# A minibinder for a WXG100 family protein

The target was a WXG100 family type VII secretion target from Microbacteriaceae.

Target sequence: MAGVIADPKDLRNVRSALDRCQKDIDRALAQVRGTLRSANWRDDRRVKFEKDLESLLGSIARFSKDADELKTYLGRKADELDRFLSN

Starting binder: MKKKEKSKKVMEEIIEELEAEKERFKKEMPGLGPDPEHWPYLLTLPLESLIDLLRPVLPPDPPPVEAAFLAIKIRVLDQIIELLEKVLEE

A model of the two together, with the target as the first chain:
């Protein structure tokens, strides 16, 4: 290790916190879409908002893809460290 | 209720819901209180850049990981609110 001590528990805690962050964001988006779906709002202002929101959804999708890769990396490193420490 | 008044109420309802969600997130991380000195850099970044800060693991004296995730969640909600406020002003 390059002088910074990585505890497998800390790596897994970061992974869990990142996963919860993704789920919290997804829940907020679902709530916004649910409110829009049930609302009687049918004008060009809604169309403009949904167009702008679609761009933000693209950024969130890229964040989630990177987050998924980081979660995989953190899990693998925690497992490798566990094996090293137990030997 | 006229269409314009209905759409305004819907947008204000969503904003109120998101503001409440932001406060709930802040309460869930009480150690992160109002200490903006450590977060202004993180709050100005695009979402993709925030995750990149986590991947190589360490700027000097980084905020706690939970602070970074709080900043990400707050930024997402703020972006949605900004889109709605822009529509309300038009």
């Amino acid at each position: 290790m390059a002088g910074v001590i990585a505890d497998p528990k800390d790596l897994r805690n970061v992974r869990s916190a990142l996963d919860r962050c993704q789920k919290d964001i997804d829940r907020a988006l679902a709530q916004v879409r649910g409110t829009l779906r049930s609302a009687n709002w049918r004008d060009d202002r809604r169309v403009k908002f949904e167009k702008d929101l679609e761009s933000l959804l693209g950024s969130i999708a890229r964040f989630s893809k990177d987050a998924d890769e980081l979660k995989t990396y953190l899990g693998r490193k925690a497992d490798e460290l566990d094996r090293f420490l137990s030997n | 209720m006229k269409k314009k008044e209905k759409s305004k109420k819907v947008m204000e309802e969503i904003i109120e819901e998101l503001e409440a969600e932001k406060e709930r997130f802040k309460k869930e991380m009480p150690g992160l209180g109002p200490d903006p000195e450590h977060w202004p850099y993180l709050l100005t970044l695009p979402l993709e850049s925030l995750i990149d800060l986590l991947r190589p693991v360490l700027p000097p004296d980084p905020p706690p990981v939970e602070a970074a995730f709080l900043a990400i969640k707050i930024r997402v909600l703020d972006q949605i609110i900004e889109l709605l406020e822009k529509v309300l002003e038009e």

All structures and binding outcomes described here came from computation, and none was measured.

## Helix 4 and the target's helical face

The V76→E/I80→W variant's predicted affinity sank far below that of the starting binder, the initial parent sequence. In the binder's helix 4, V76 had rested against target I25 and I60, and I80 against target F49 and L56. The variant could not be placed reliably. A charge or a bulky ring may have disrupted this hydrophobic surface, but their effects were not separated.

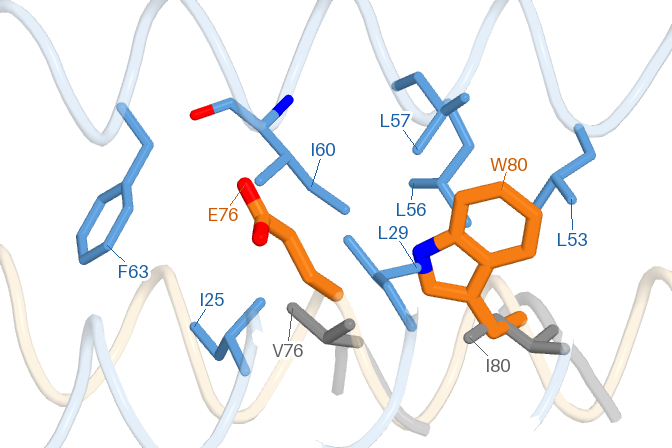
V76→E/I80→W laid onto the earlier pose near target I25, L56 and I60, with old side chains gray, new ones orange and target residues blue. Throughout, dashed lines are the polar contacts of just the one model drawn; the text follows the consensus of the predictions, so the two can differ.

Relative to the parent sequence, K73→Q made the modelled interaction much weaker. The helix 4 lysine had lain along target C21, D24 and I25, forming a salt bridge with D24. Glutamine is shorter and neutral, so losing that bridge was a plausible cause, although the variant's pose was too uncertain to tell.

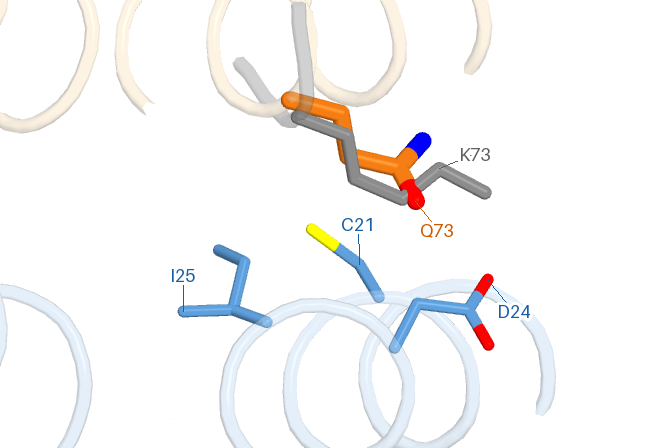
K73→Q beside target C21, D24 and I25.

## Helices 1 and 3 and their surroundings

Carrying E21→H, the binder was predicted to bind better, and this variant became the parent sequence. The helix 1 glutamate had only grazed target R27. Histidine packed against target A28 and hydrogen-bonded to Q31, which lost its bond to binder E17. A ring offering both a flat face and polar nitrogens seemed to suit this mixed surface.

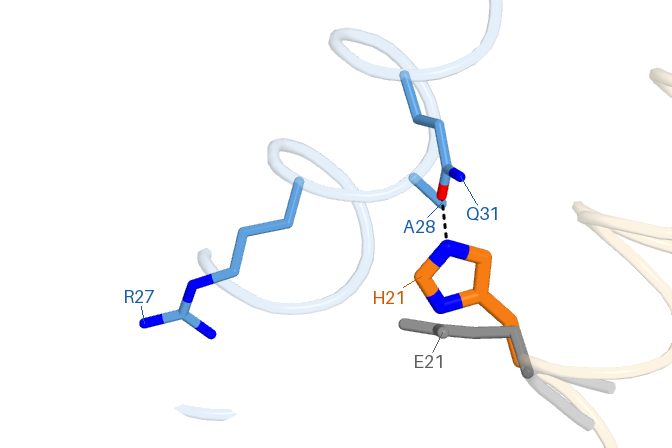
E21→H with target R27, A28 and Q31.

With I51→F/L77→F applied, computed binding fell sharply. Binder I51, in helix 3, had contacted target R62 and F63, while L77, in helix 4, had hardly reached target A28. No dependable pose emerged. Either ring may have crowded the interface or the binder's own core.

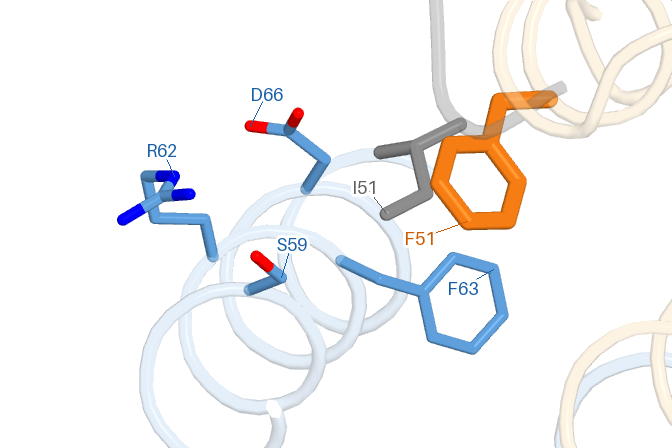
I51→F near target S59, R62, F63 and D66.

D52→E made predicted binding weaker. The helix 3 aspartate had formed a salt bridge with target R62, whereas glutamate found no lasting partner. Because the charge was unchanged, the extra methylene probably left the carboxylate poorly placed.

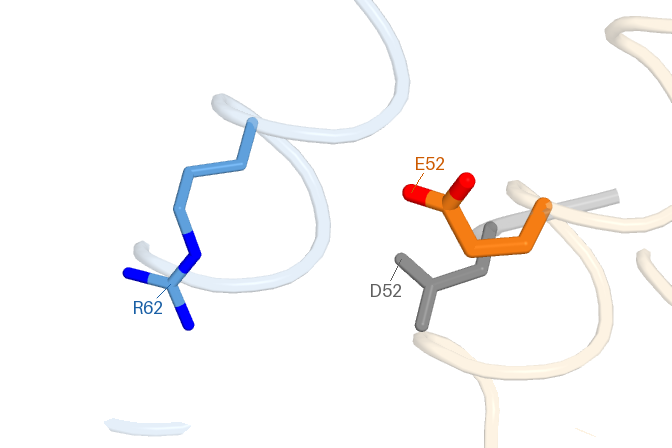
D52→E and target R62.

The K3→Q/E17→N variant's expected affinity rose above that of the parent sequence, which it replaced. In helix 1, K3 had brushed target D43, and glutamine lightly touched the target loop from N40 to D43. Binder N17 kept the glutamate's packing against target Q31 but lost its hydrogen bond to T35. These contacts did not explain the gain, and neither change was tested alone.

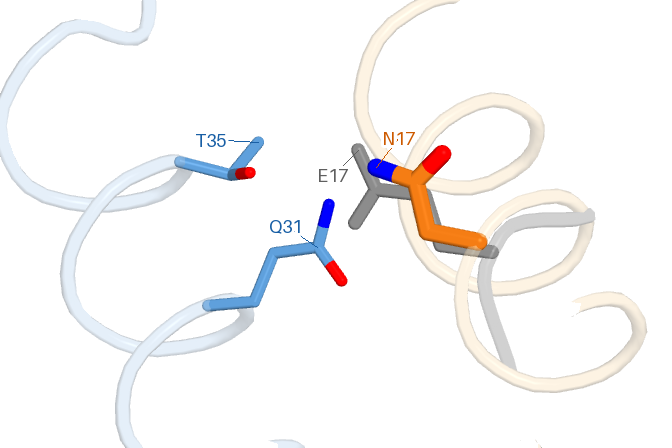
E17→N with target Q31 and T35.

Relative to the parent sequence, K4→F/L53→Y left the modelled interaction about as strong. At binder position 4, packing against target R45 replaced a backbone hydrogen bond to it. R45 also lost its bond to binder S7 and gained one involving V87, so the exchanges may have balanced. Binder position 53, in helix 3, made no persistent contact with either side chain. The changes were not kept.

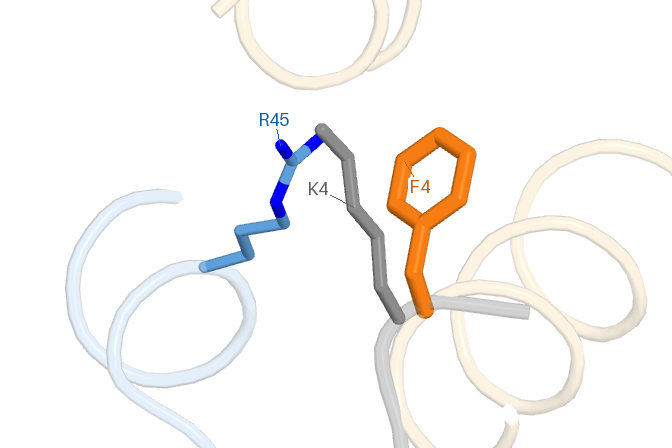
K4→F beside target R45.

Carrying L47→R/L53→I, the binder was predicted to bind much like the parent sequence, which was retained. Binder L47, in a loop, had made no lasting contact, while arginine packed against target D66 and paired with E69. Binder position 53 remained unengaged. The new salt bridge may have added little because exposed charges are already well served by water.

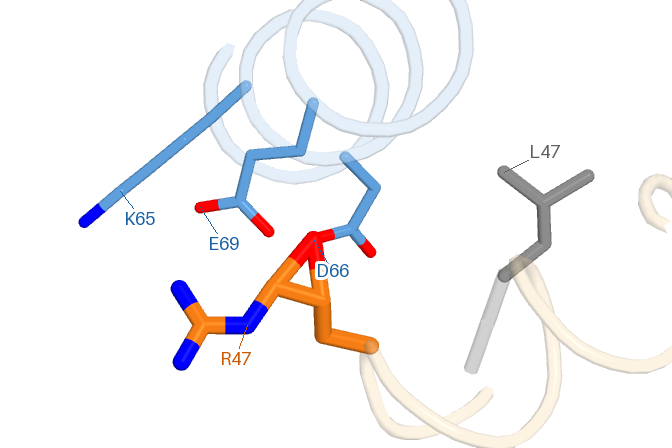
L47→R with target K65, D66 and E69, the old binder laid onto the new pose.

## The central helices and their margins

With H21→W/V76→F applied, computed binding stayed about level, and the parent sequence stood. Tryptophan preserved the histidine's contacts with target A28 and Q31 and added packing against R27. Phenylalanine kept target I25 and I60 and also reached L56, S59 and F63. Both sites apparently had room for larger rings, but the broader contact brought no net benefit.

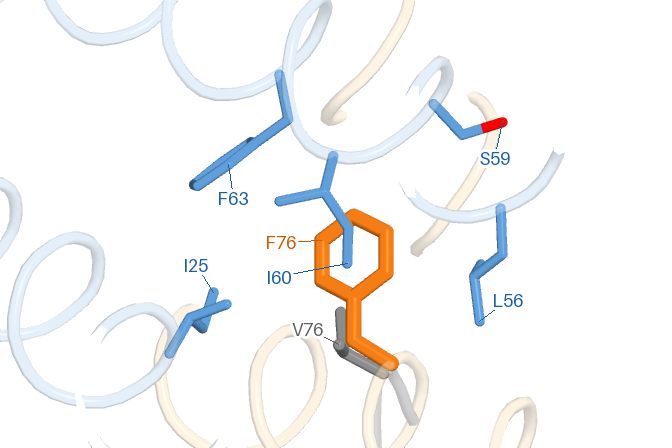
V76→F among target I25, L56, S59, I60 and F63.

K73→E made predicted binding weaker. Glutamate still lay against target C21 and D24, but it lost I25 and set a negative charge beside D24 where the salt bridge had been. This supported a role for lysine's charge and reach. Charge alone could not explain why neutral glutamine had suffered the larger drop, though that was in an earlier parent sequence.

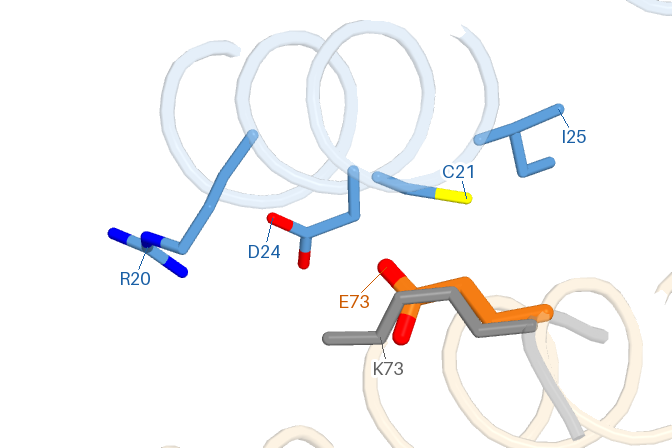
K73→E near target R20, C21, D24 and I25.

The L50→K/E90→P variant's predicted affinity fell far below that of the parent sequence. Binder position 50, in helix 3, had no consistent target contact before or after, and proline at the binder's C-terminus lost only glancing contacts with target R45 and K48. The contacts offered little explanation; lysine may have disturbed the binder's own packing.

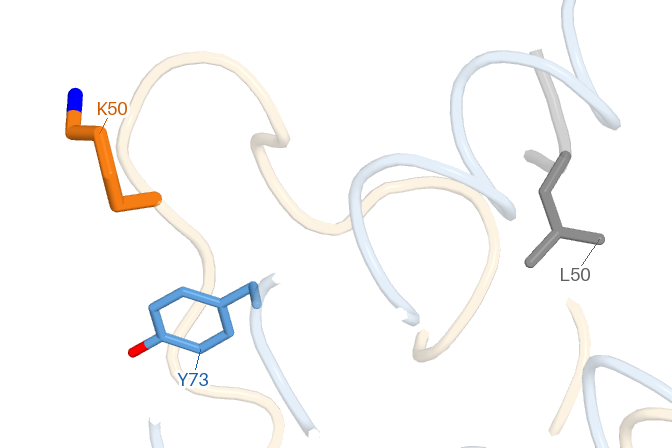
L50→K and target Y73, the old binder laid onto the new pose.

Relative to the parent sequence, I80→L made the modelled interaction far weaker. Binder I80 had fitted against target F49, L53 and L56. Leucine kept L56 and reached L29 but lost the other two. Since the isomers differ in branching, shape probably mattered here beyond hydrophobicity, in keeping with the earlier variant containing W80.

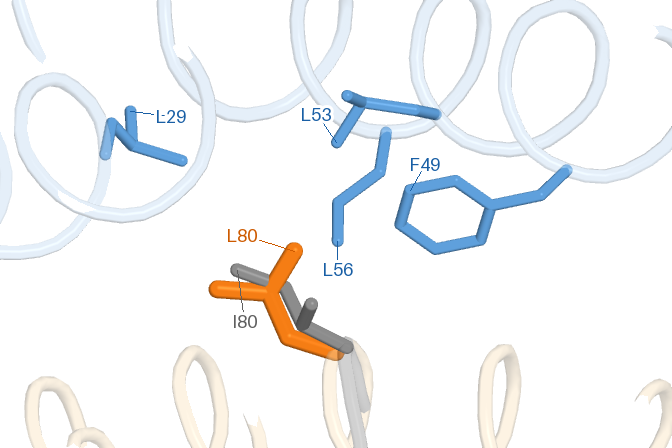
I80→L among target L29, F49, L53 and L56.

Carrying K4→R/I72→W, the binder was expected to bind about as well as the parent sequence, and neither change was adopted. Arginine kept the backbone hydrogen bond to target R45 but brought a like charge near it. In helix 4, tryptophan retained the isoleucine's contact with target F63 and lost C21. Both positions seemed tolerant, unless opposing effects cancelled.

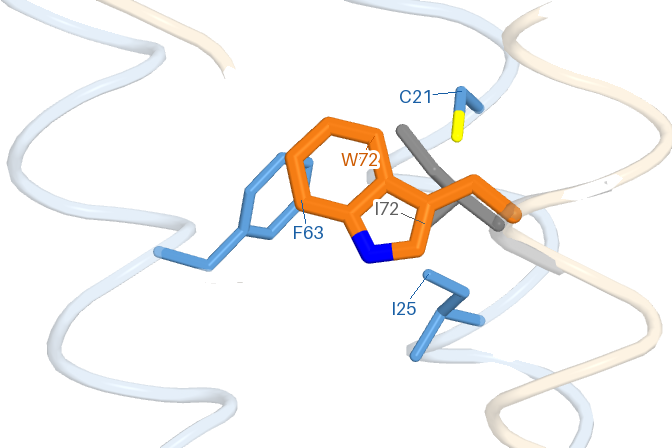
I72→W with target C21, I25 and F63.

## Toward target W41 and F49

With L18→A/L84→F applied, computed binding dropped steeply. Alanine in helix 1 gave up the leucine's packing against target V32. In helix 4, L84 had touched target W41 and F49, whereas phenylalanine touched V32, L36 and F49. Binder V10 also lost W41. The ring apparently moved toward the surface L18 had vacated without compensating, although either change could have caused the loss.

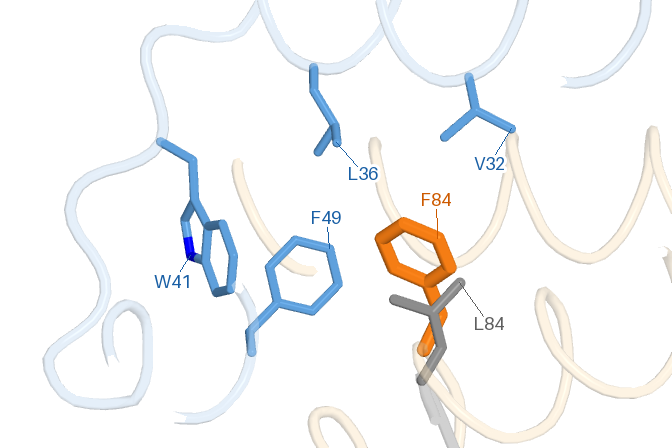
L84→F among target V32, L36, W41 and F49.

K4→E/K73→Q made predicted binding much weaker. Binder E4 only skimmed target R45, without the former backbone hydrogen bond. Binder Q73 still packed against target C21 and I25 but no longer engaged D24. Because K73→Q had caused a large drop alone, it was the likelier cause.

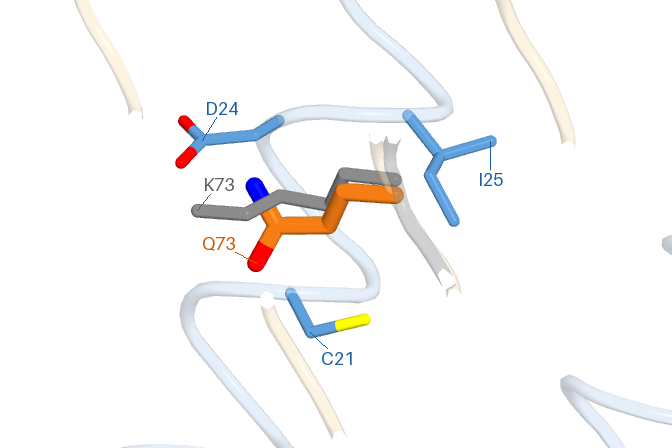
K73→Q against target C21, D24 and I25.

The L45→R/L83→T variant's modelled affinity sank well below that of the parent sequence. Binder position 45, in a loop, stayed out of steady contact, and T83 in helix 4 touched target F49 and D52 as leucine had. The contacts therefore left the loss unexplained. Threonine's smaller nonpolar surface and lower helix propensity were possible causes, as was an effect of arginine on the loop.

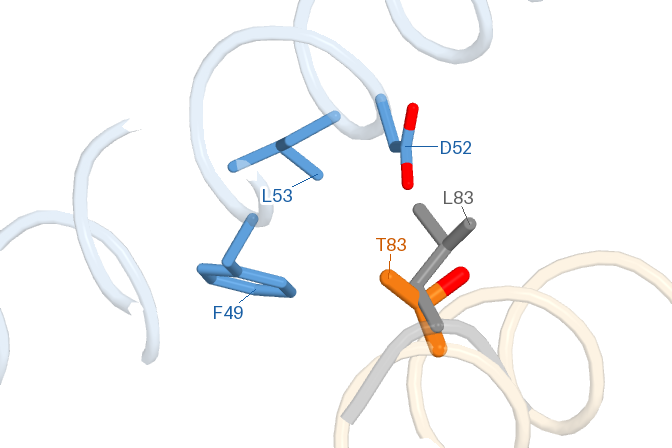
L83→T with target F49, D52 and L53.

Relative to the parent sequence, L84→M made the predicted interaction weaker. Methionine kept target F49 but lost W41, and binder I80 also lost F49. Binder V87 gained contact with W41, evidently without making up the difference. Like the earlier variant containing F84, this suggested that leucine fitted the two target rings particularly well.

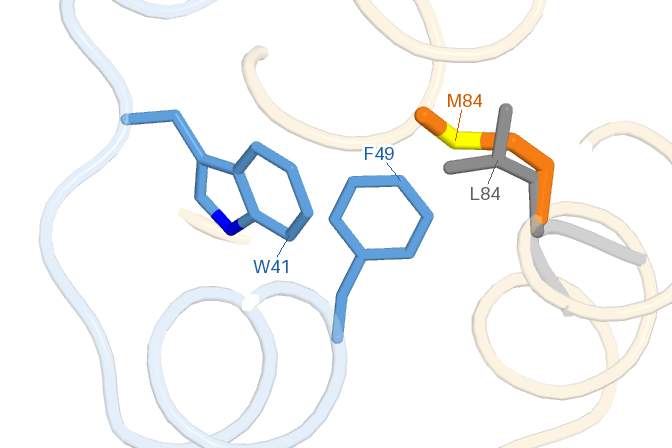
L84→M with target W41 and F49.

Carrying S7→M/V87→Y, the binder was predicted to bind better than the parent sequence, and both changes were kept. In helix 1, methionine maintained contact with target W41 and exchanged serine's hydrogen bond to R45 for packing. In helix 4, V87 had rested on target R45; tyrosine instead packed against target K48 and F49 and hydrogen-bonded to their backbone and to D52. Binder I80 lost target F49 and L53, yet the larger side chains plausibly more than compensated by covering this end of the site. Their separate contributions were unknown.

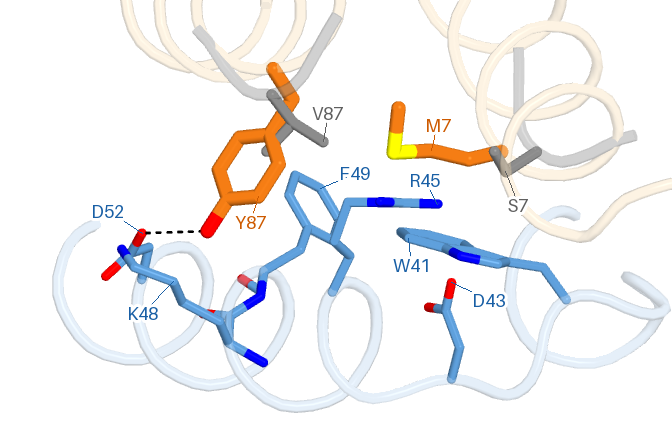
S7→M/V87→Y with target W41, D43, R45, K48, F49 and D52.

## What the target asked of a binder

This last variant was the best overall. It carried K3→Q/S7→M/E17→N/E21→H/V87→Y, had a confidently modelled interface and was predicted to bind far better than the starting binder.

Final binder: MKQKEKMKKVMEEIIENLEAHKERFKKEMPGLGPDPEHWPYLLTLPLESLIDLLRPVLPPDPPPVEAAFLAIKIRVLDQIIELLEKYLEE

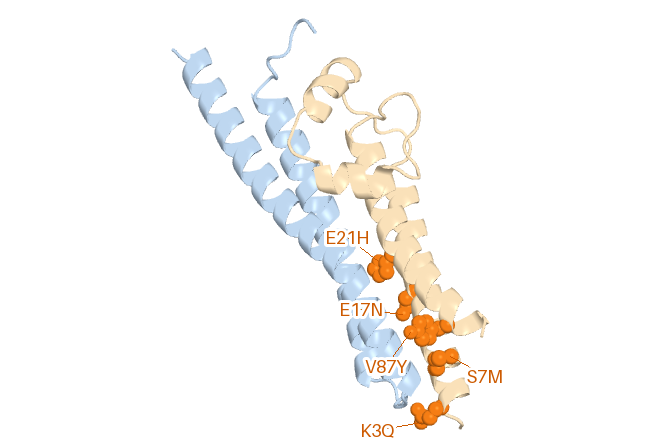
The final complex, with the target pale blue, the binder pale orange and side chains differing from the start as orange spheres.

The predictions favored an interface carried by binder helices 1 and 4. The clearest preferences were for lysine at position 73 opposite target D24, isoleucine at 80 against target L56, leucine at 84 against target F49, and a hydrogen-bonding ring at 21 beside target A28 and Q31. Aspartate was preferred to glutamate at binder position 52.

Paired changes supported M7 against target W41 and R45 together with Y87 near target K48, F49 and D52, and neutral amides at binder positions 3 and 17. Less directly, they argued for keeping binder L18 and L83 and a nonpolar residue at 76. Binder I14 and F69 supplied further hydrophobic packing but were never varied.

The predictions disfavored removing or reversing the charge at binder position 73 and reshaping the side chains at 80 or 84, even conservatively. Variants with larger rings at 72 or 76, or with a peripheral salt bridge from 47, offered no computed advantage.